Designing a minibinder against a DUF2922 protein

The target is a DUF2922 domain-containing protein from Peptoniphilaceae, or possibly one domain of it: MDKKYLNLTFVDEGQKQATLRVNTPKDGLDGNTAKAGAQAIVASGIFRAKGKFVAAQKAELVTVTSDTLFTVNE

The starting binder is a helical minibinder of 75 residues: SFLDEVVAKFKEAIRSAPPDLVDKLPELVAKAEDADEALRSIRRLARKERSKELRELGKFFGMVLAFFREEEEEQ

In silico complex, binder last:
């Protein structure tokens, strides 16, 4: 069973970065949609690092897959 | 576009909100482990302070999160 989350990385006016994790993004979230949402967060002014955010640096869709190698109570 | 409207309403709510409350938002968000915790913290502050503006911010932030998750509308 795959687990997915979206990492949004923002940069502030002093070049400091901050990351916001969004759990359970939709399957197949494309880059344009992710960029639009991240830019909306920047434009809103609601999030900041040390200074205000000036750009959305990147968006990463992270997929976590696990294979069970053993289980004690199978 | 949908996001342009949401951003415009974010800016309106921030502009209209008491500056002391707006100044608290960055710390609440920075301490949150994820976006859902950040949303809950914003909503909690809005309720505590009885701020209609912060409540609208929470509503609009929730819409941005839904934009990343599903395209369905909330009721």
């Amino acid at each position: 069973m795959d687990k997915k989350y979206l990492n949004l990385t923002f940069v502030d006016e002093g070049q400091k970065q901050a990351t916001l994790r969004v759990n359970t993004p939709k399957d197949g979230l494309d880059g344009n949609t992710a960029k639009a949402g991240a830019q909306a967060i920047v434009a809103s002014g609601i999030f900041r690092a040390k200074g205000k955010f000036v750009a959305a640096q990147k968006a990463e869709l992270v997929t976590v897959t696990s294979d069970t190698l053993f289980t004690v109570n199978e | 576009s949908f996001l342009d409207e949401v951003v415009a309403k974010f800016k309106e709510a921030i502009r209209s909100a008491p500056p002391d409350l707006v100044d608290k938002l960055p710390e609440l968000v920075a301490k949150a482990e994820d976006a859902d915790e950040a949303l809950r913290s914003i909503r909690r502050l809005a309720r505590k302070e009885r701020s209609k503006e912060l409540r609208e911010l929470g509503k609009f932030f929730g819409m941005v999160l839904a934009f990343f998750r599903e395209e369905e509308e909330e009721q």

The target's site spans a helix (T33 to S44), strands (Y5 to L8, L20 to N23) and loops (T24 to L29, I46 to A49). All structures and outcomes here are computed, so real binding may differ. Each trial alters the template, the best design so far. Residues are the binder's unless marked as the target's.

What happens with I14V and R69F? The modelled interaction gets stronger, and both changes enter the template. Loop residue R69 gives up hydrogen bonds to target N23 and T24. As the pose shifts, F69 takes over from F68 in a hydrophobic pocket lined by target L6, L8, V22, A34, G37 and I41, and bonds to the target's K26 backbone. V14 keeps contact with target I46. Neither change can be credited alone.

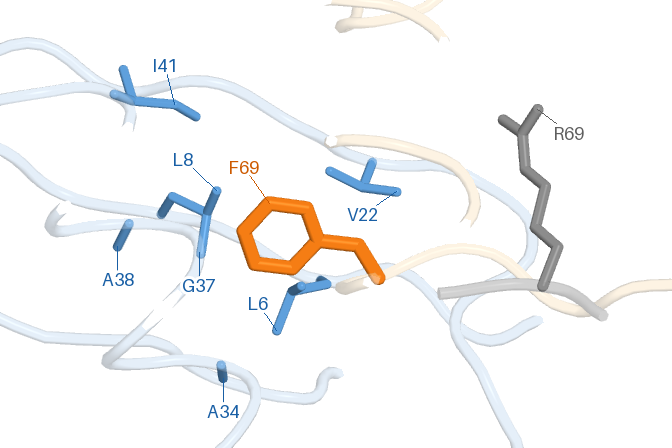
R69F near target L6, L8, V22 and I41, with the old side chain gray, the new one orange and target residues blue. Here and below, any dashes link polar atoms that lie close in one sampled model; some don't hold up in repeat predictions, and the text doesn't count them.

How do L3M and F68L fare? They bring a large predicted loss. M3, in the first helix, reaches target A36, but position 68, in the fourth, drops from covering target T33, A36 and G37 to touching only T33. With F69 in the pocket, the ring may be the better cover for this helix surface.

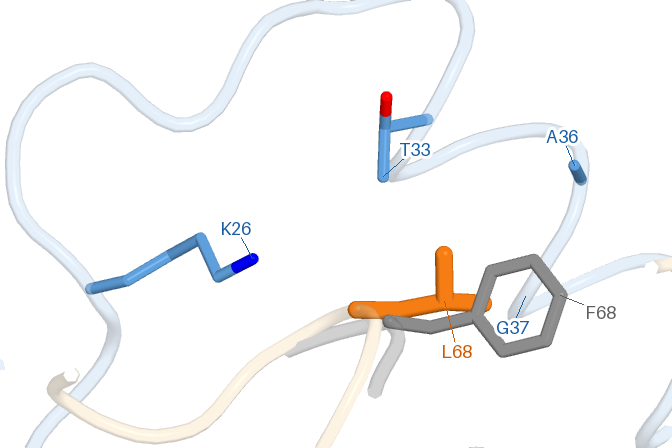
F68L beside target T33, A36 and G37.

What follows from L25V, A35V, V64T and F69S? Predicted affinity is much lower. Small, polar S69 hydrogen-bonds to target T24 but abandons the pocket, plausibly the main cost, and the pose shifts. V25 nearly loses target I46, V35 adds target V22, and T64 only grazes the target helix.

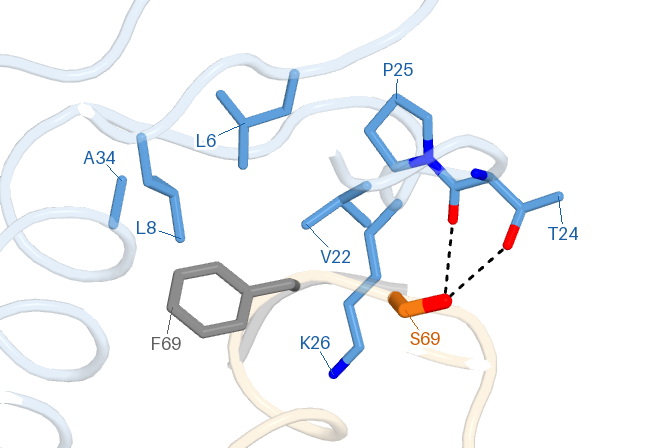
F69S with target L6, L8, V22 and T24.

What do V14I and L57K do? They are expected to hurt badly. K57, in the fourth helix, gains a hydrogen bond to the target's S44 backbone and packs against target I46, but I14 and F10 both lose I46. A charged side chain may be a poor partner for that hydrophobic residue.

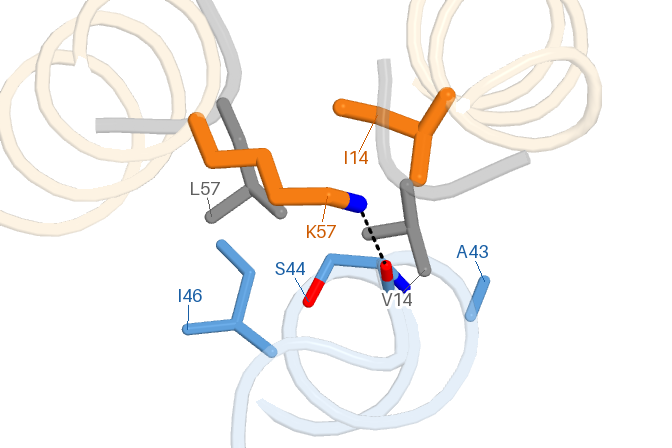
V14I and L57K near target S44 and I46.

How does the template respond to V29L and D34F? The result is a predicted gain, and both are kept. The longer L29, in the second helix, reaches target I46 as well as F47. Loop residue F34 still lies against target R21 and N23, though without aspartate's hydrogen bond, and E33 gains a backbone bond to R21. Added nonpolar contact may explain the pair's advantage.

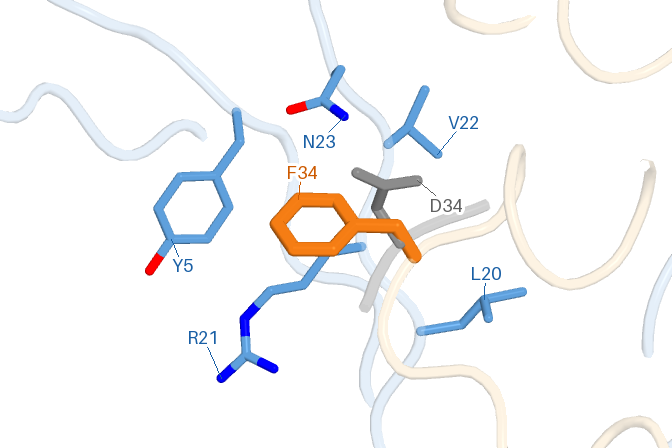
D34F beside target R21 and N23.

What comes of F61Y and E70F? The binder is far less likely to bind, by the model. Y61 still meets target F47, and F70 target V22, so their own contacts explain little. Nearby, F69 loses target I41 and E71 loses its backbone bond to target T24.

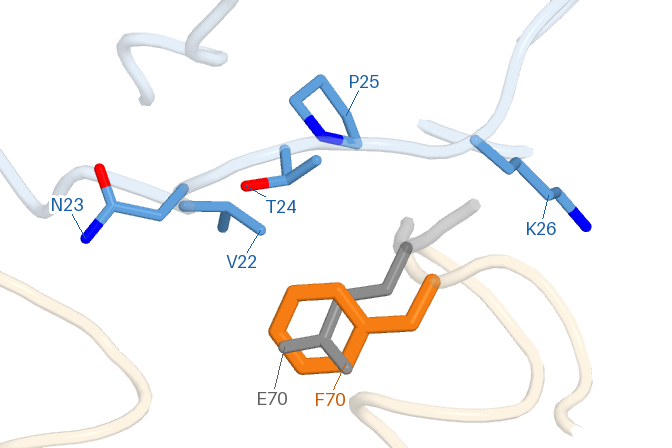
E70F alongside target V22 to K26.

What about F61Y, V64I, F68M and E70D? The modelled interaction gets much weaker. D70 gains a salt bridge to target K26, Y61 adds target I41, and I64 only brushes the target helix. However, M68 leaves target T33 and A36 to bond with the K26 backbone, while F69 loses target L6. Disturbed pocket packing may outweigh the new contacts.

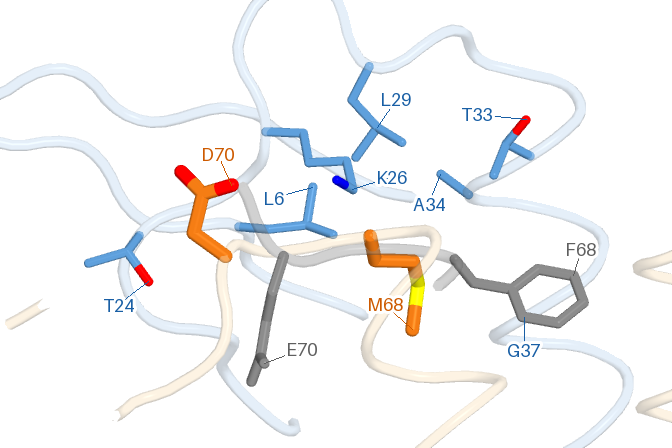
F68M and E70D with target L6, T24, K26 and T33.

How do F10L, F61S, F67Y and E70Q work out? Predicted affinity falls steeply. L10, in the first helix, loses target I46, and S61 trades target F47 for I46. Y67 keeps its backbone bond to target K26, and Q70 adds a hydrogen bond to target N23. Removing two rings probably thins the packing around the target's I46 and F47.

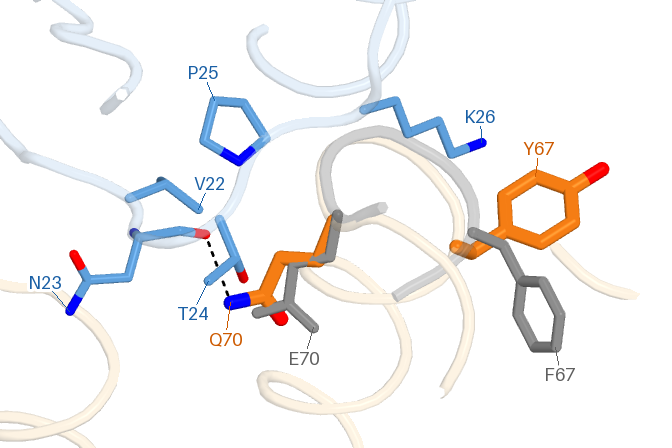
E70Q and F67Y along target V22 to K26.

What results from F10M, L29F, E33S and F34W? The predicted loss is large. W34 spreads onto target Y5 and V22, and F29 keeps leucine's partners. But S33 gives up a salt bridge to target R21, and M10, L25 and P26 all lose target I46. As with F10L, a replacement for F10 fails to hold that residue.

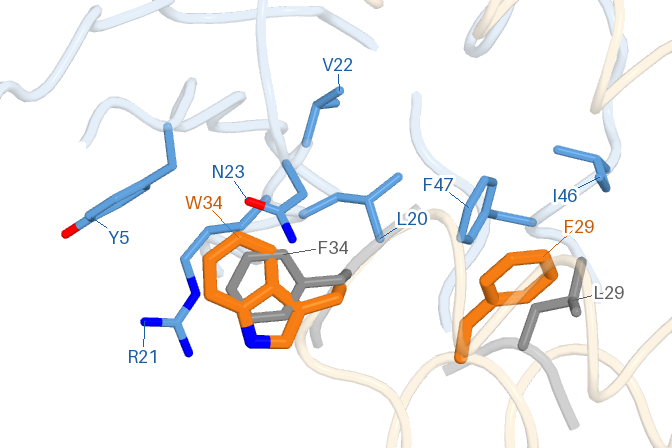
F34W and L29F with target Y5, R21, I46 and F47.

What is the effect of F34D and E71G? Predicted affinity is about the same, and the template stands. D34 makes a salt bridge to target R21 and a hydrogen bond to target N23. G71 keeps the backbone bond to target T24, shedding contact with target K26 and a likely repulsion from target D27. Gains and losses may cancel.

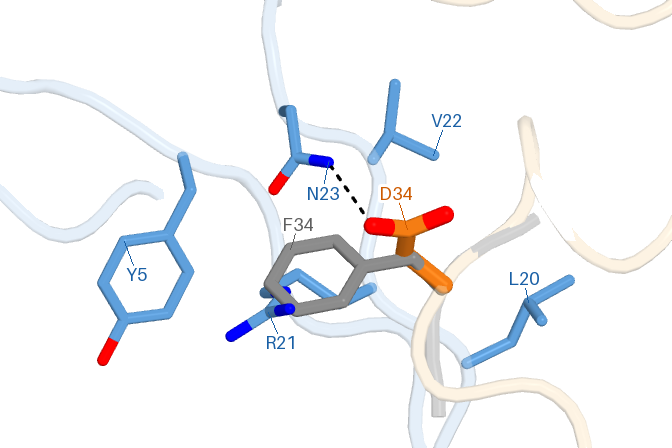
F34D next to target R21 and N23.

Where do E5A and F68L lead? The modelled interaction weakens sharply. Position 5 has no lasting target contact either way. L68 now enters the pocket, meeting target L6 and V22 and bonding to the K26 backbone, while F69 loses target L6 and L8. The two hydrophobic neighbours seem to compete for one space.

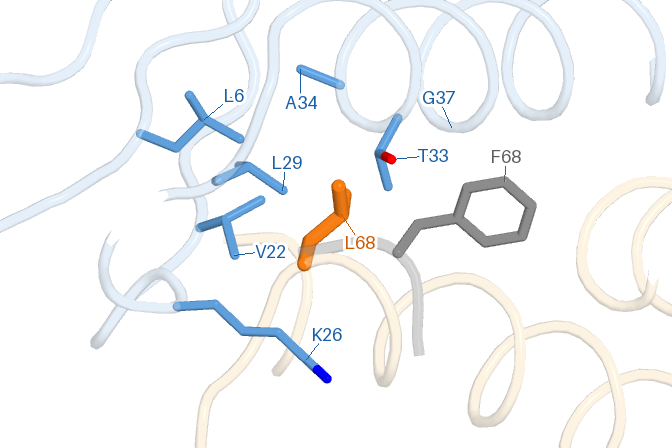
F68L among target L6, V22, L29 and T33.

What happens with A35H and F68M? They are expected to hurt a great deal. H35, in the third helix, keeps the backbone bond to target R21 but moves from target L20 to V22 and N23. M68 reaches target L6 and L8 and takes the K26 backbone bond from F69, again suggesting competition.

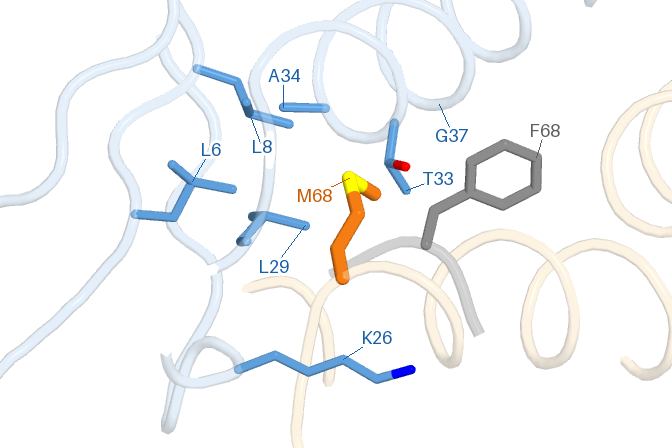
F68M among target L6, L8, K26 and A34.

How do L3M, D36Q, F68L and F69R fare? Predicted affinity is higher, and this becomes the template. In a shifted pose, L68 sits in the pocket against target L6, V22 and G37 and bonds to the K26 backbone, while R69 hydrogen-bonds to target N23 and T24. M3 covers target A36 and A40, and Q36 hardly engages. Leucine may work here because arginine leaves it the pocket, though no trial isolates this.

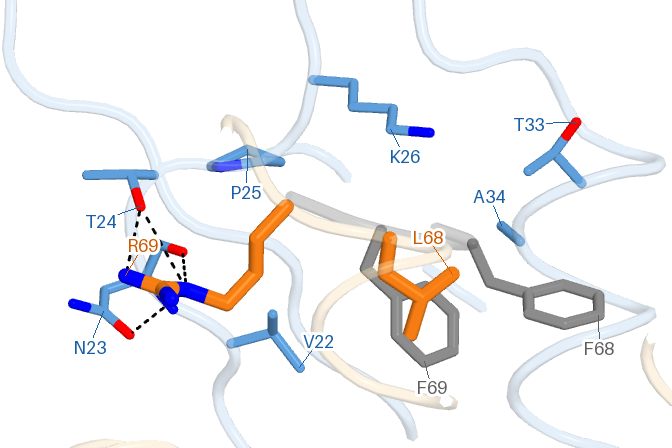
F69R and F68L with target V22, N23, T24 and K26.

What do K11A and L29V do? By the model, binding becomes much less likely. K11, in the first helix, packs against target S44 and hydrogen-bonds to the A43 backbone, and alanine does neither. V29 gains packing against target I46 and F47, which leucine scarcely manages in this pose, so losing lysine is the more obvious suspect.

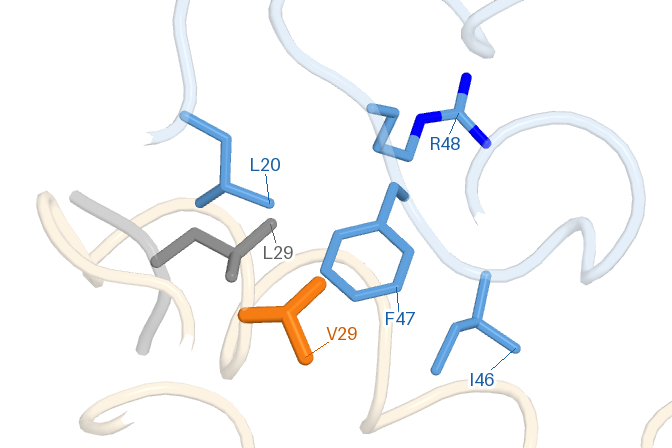
L29V near target I46 and F47.

What follows from L21Q, V22I, P26A and L68V? The predicted loss is severe, and the model cannot place the binder with confidence. In the template, L21 touches target I46, the binder's V22 and P26 touch target R48, and L68 occupies the pocket. Valine may be too short for it, but there are no reliable new contacts to judge by.

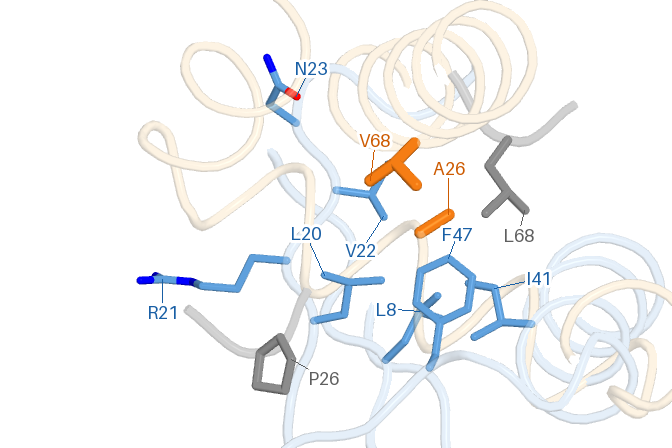
L68V and P26A, laid onto the template's pose, with target L8, V22, I41 and F47.

How do P26I and F34D turn out? The modelled interaction gets weaker. I26 trades target A49 for I46. D34 gains a salt bridge to target R21 but loses target Y5, and K11 loses its hydrogen bond to target A43. F34D is part of a neutral pair earlier, so P26I or the new pose may be responsible.

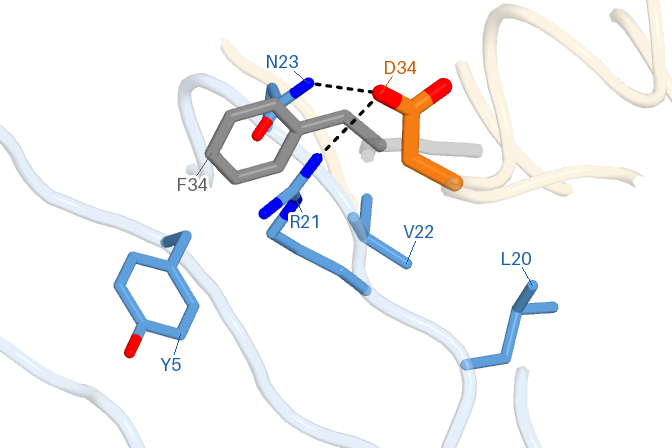
F34D with target Y5, R21 and N23.

The best design overall comes from the trial with L3M, D36Q, F68L and F69R: SFMDEVVAKFKEAVRSAPPDLVDKLPELLAKAEFAQEALRSIRRLARKERSKELRELGKFFGMVLAFLREEEEEQ

It differs from the start by L3M, I14V, V29L, D34F, D36Q and F68L, and is predicted to bind much more strongly, with a confidently modelled interface.

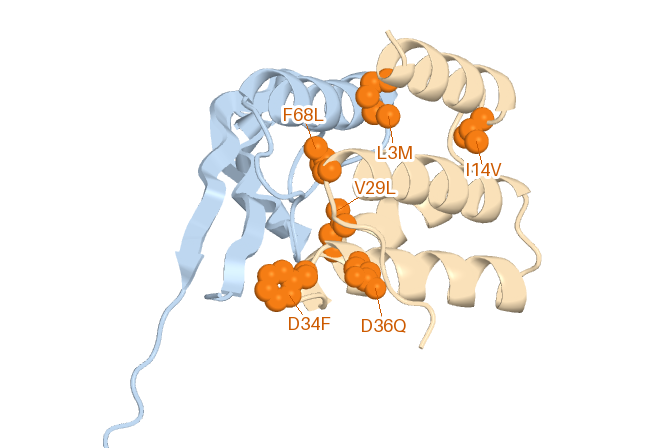
The final complex, with the target pale blue, the binder pale orange and side chains that differ from the start as orange spheres.

The predictions favor a single hydrophobic occupant for the target's L6 and V22 pocket, bonded to the K26 backbone. Here that is L68, with polar R69 beside it holding target N23 and T24. They favor nonpolar M3, V7, V64 and F67 along the target helix, with K11 reaching its end. Around target I46 and F47, they favor the rings of F10, F60 and F61 and the leucines at 21, 25 and 57, with P26 against target R48 and A49. On the target strand, small A35 pairs with the R21 backbone and F34 lies across Y5, R21 and N23.

They disfavor an empty pocket, leucine or methionine at 68 beside F69, and sets of changes that remove F10, F61 or K11. A new salt bridge or hydrogen bond is not, in itself, a reason to expect tighter binding.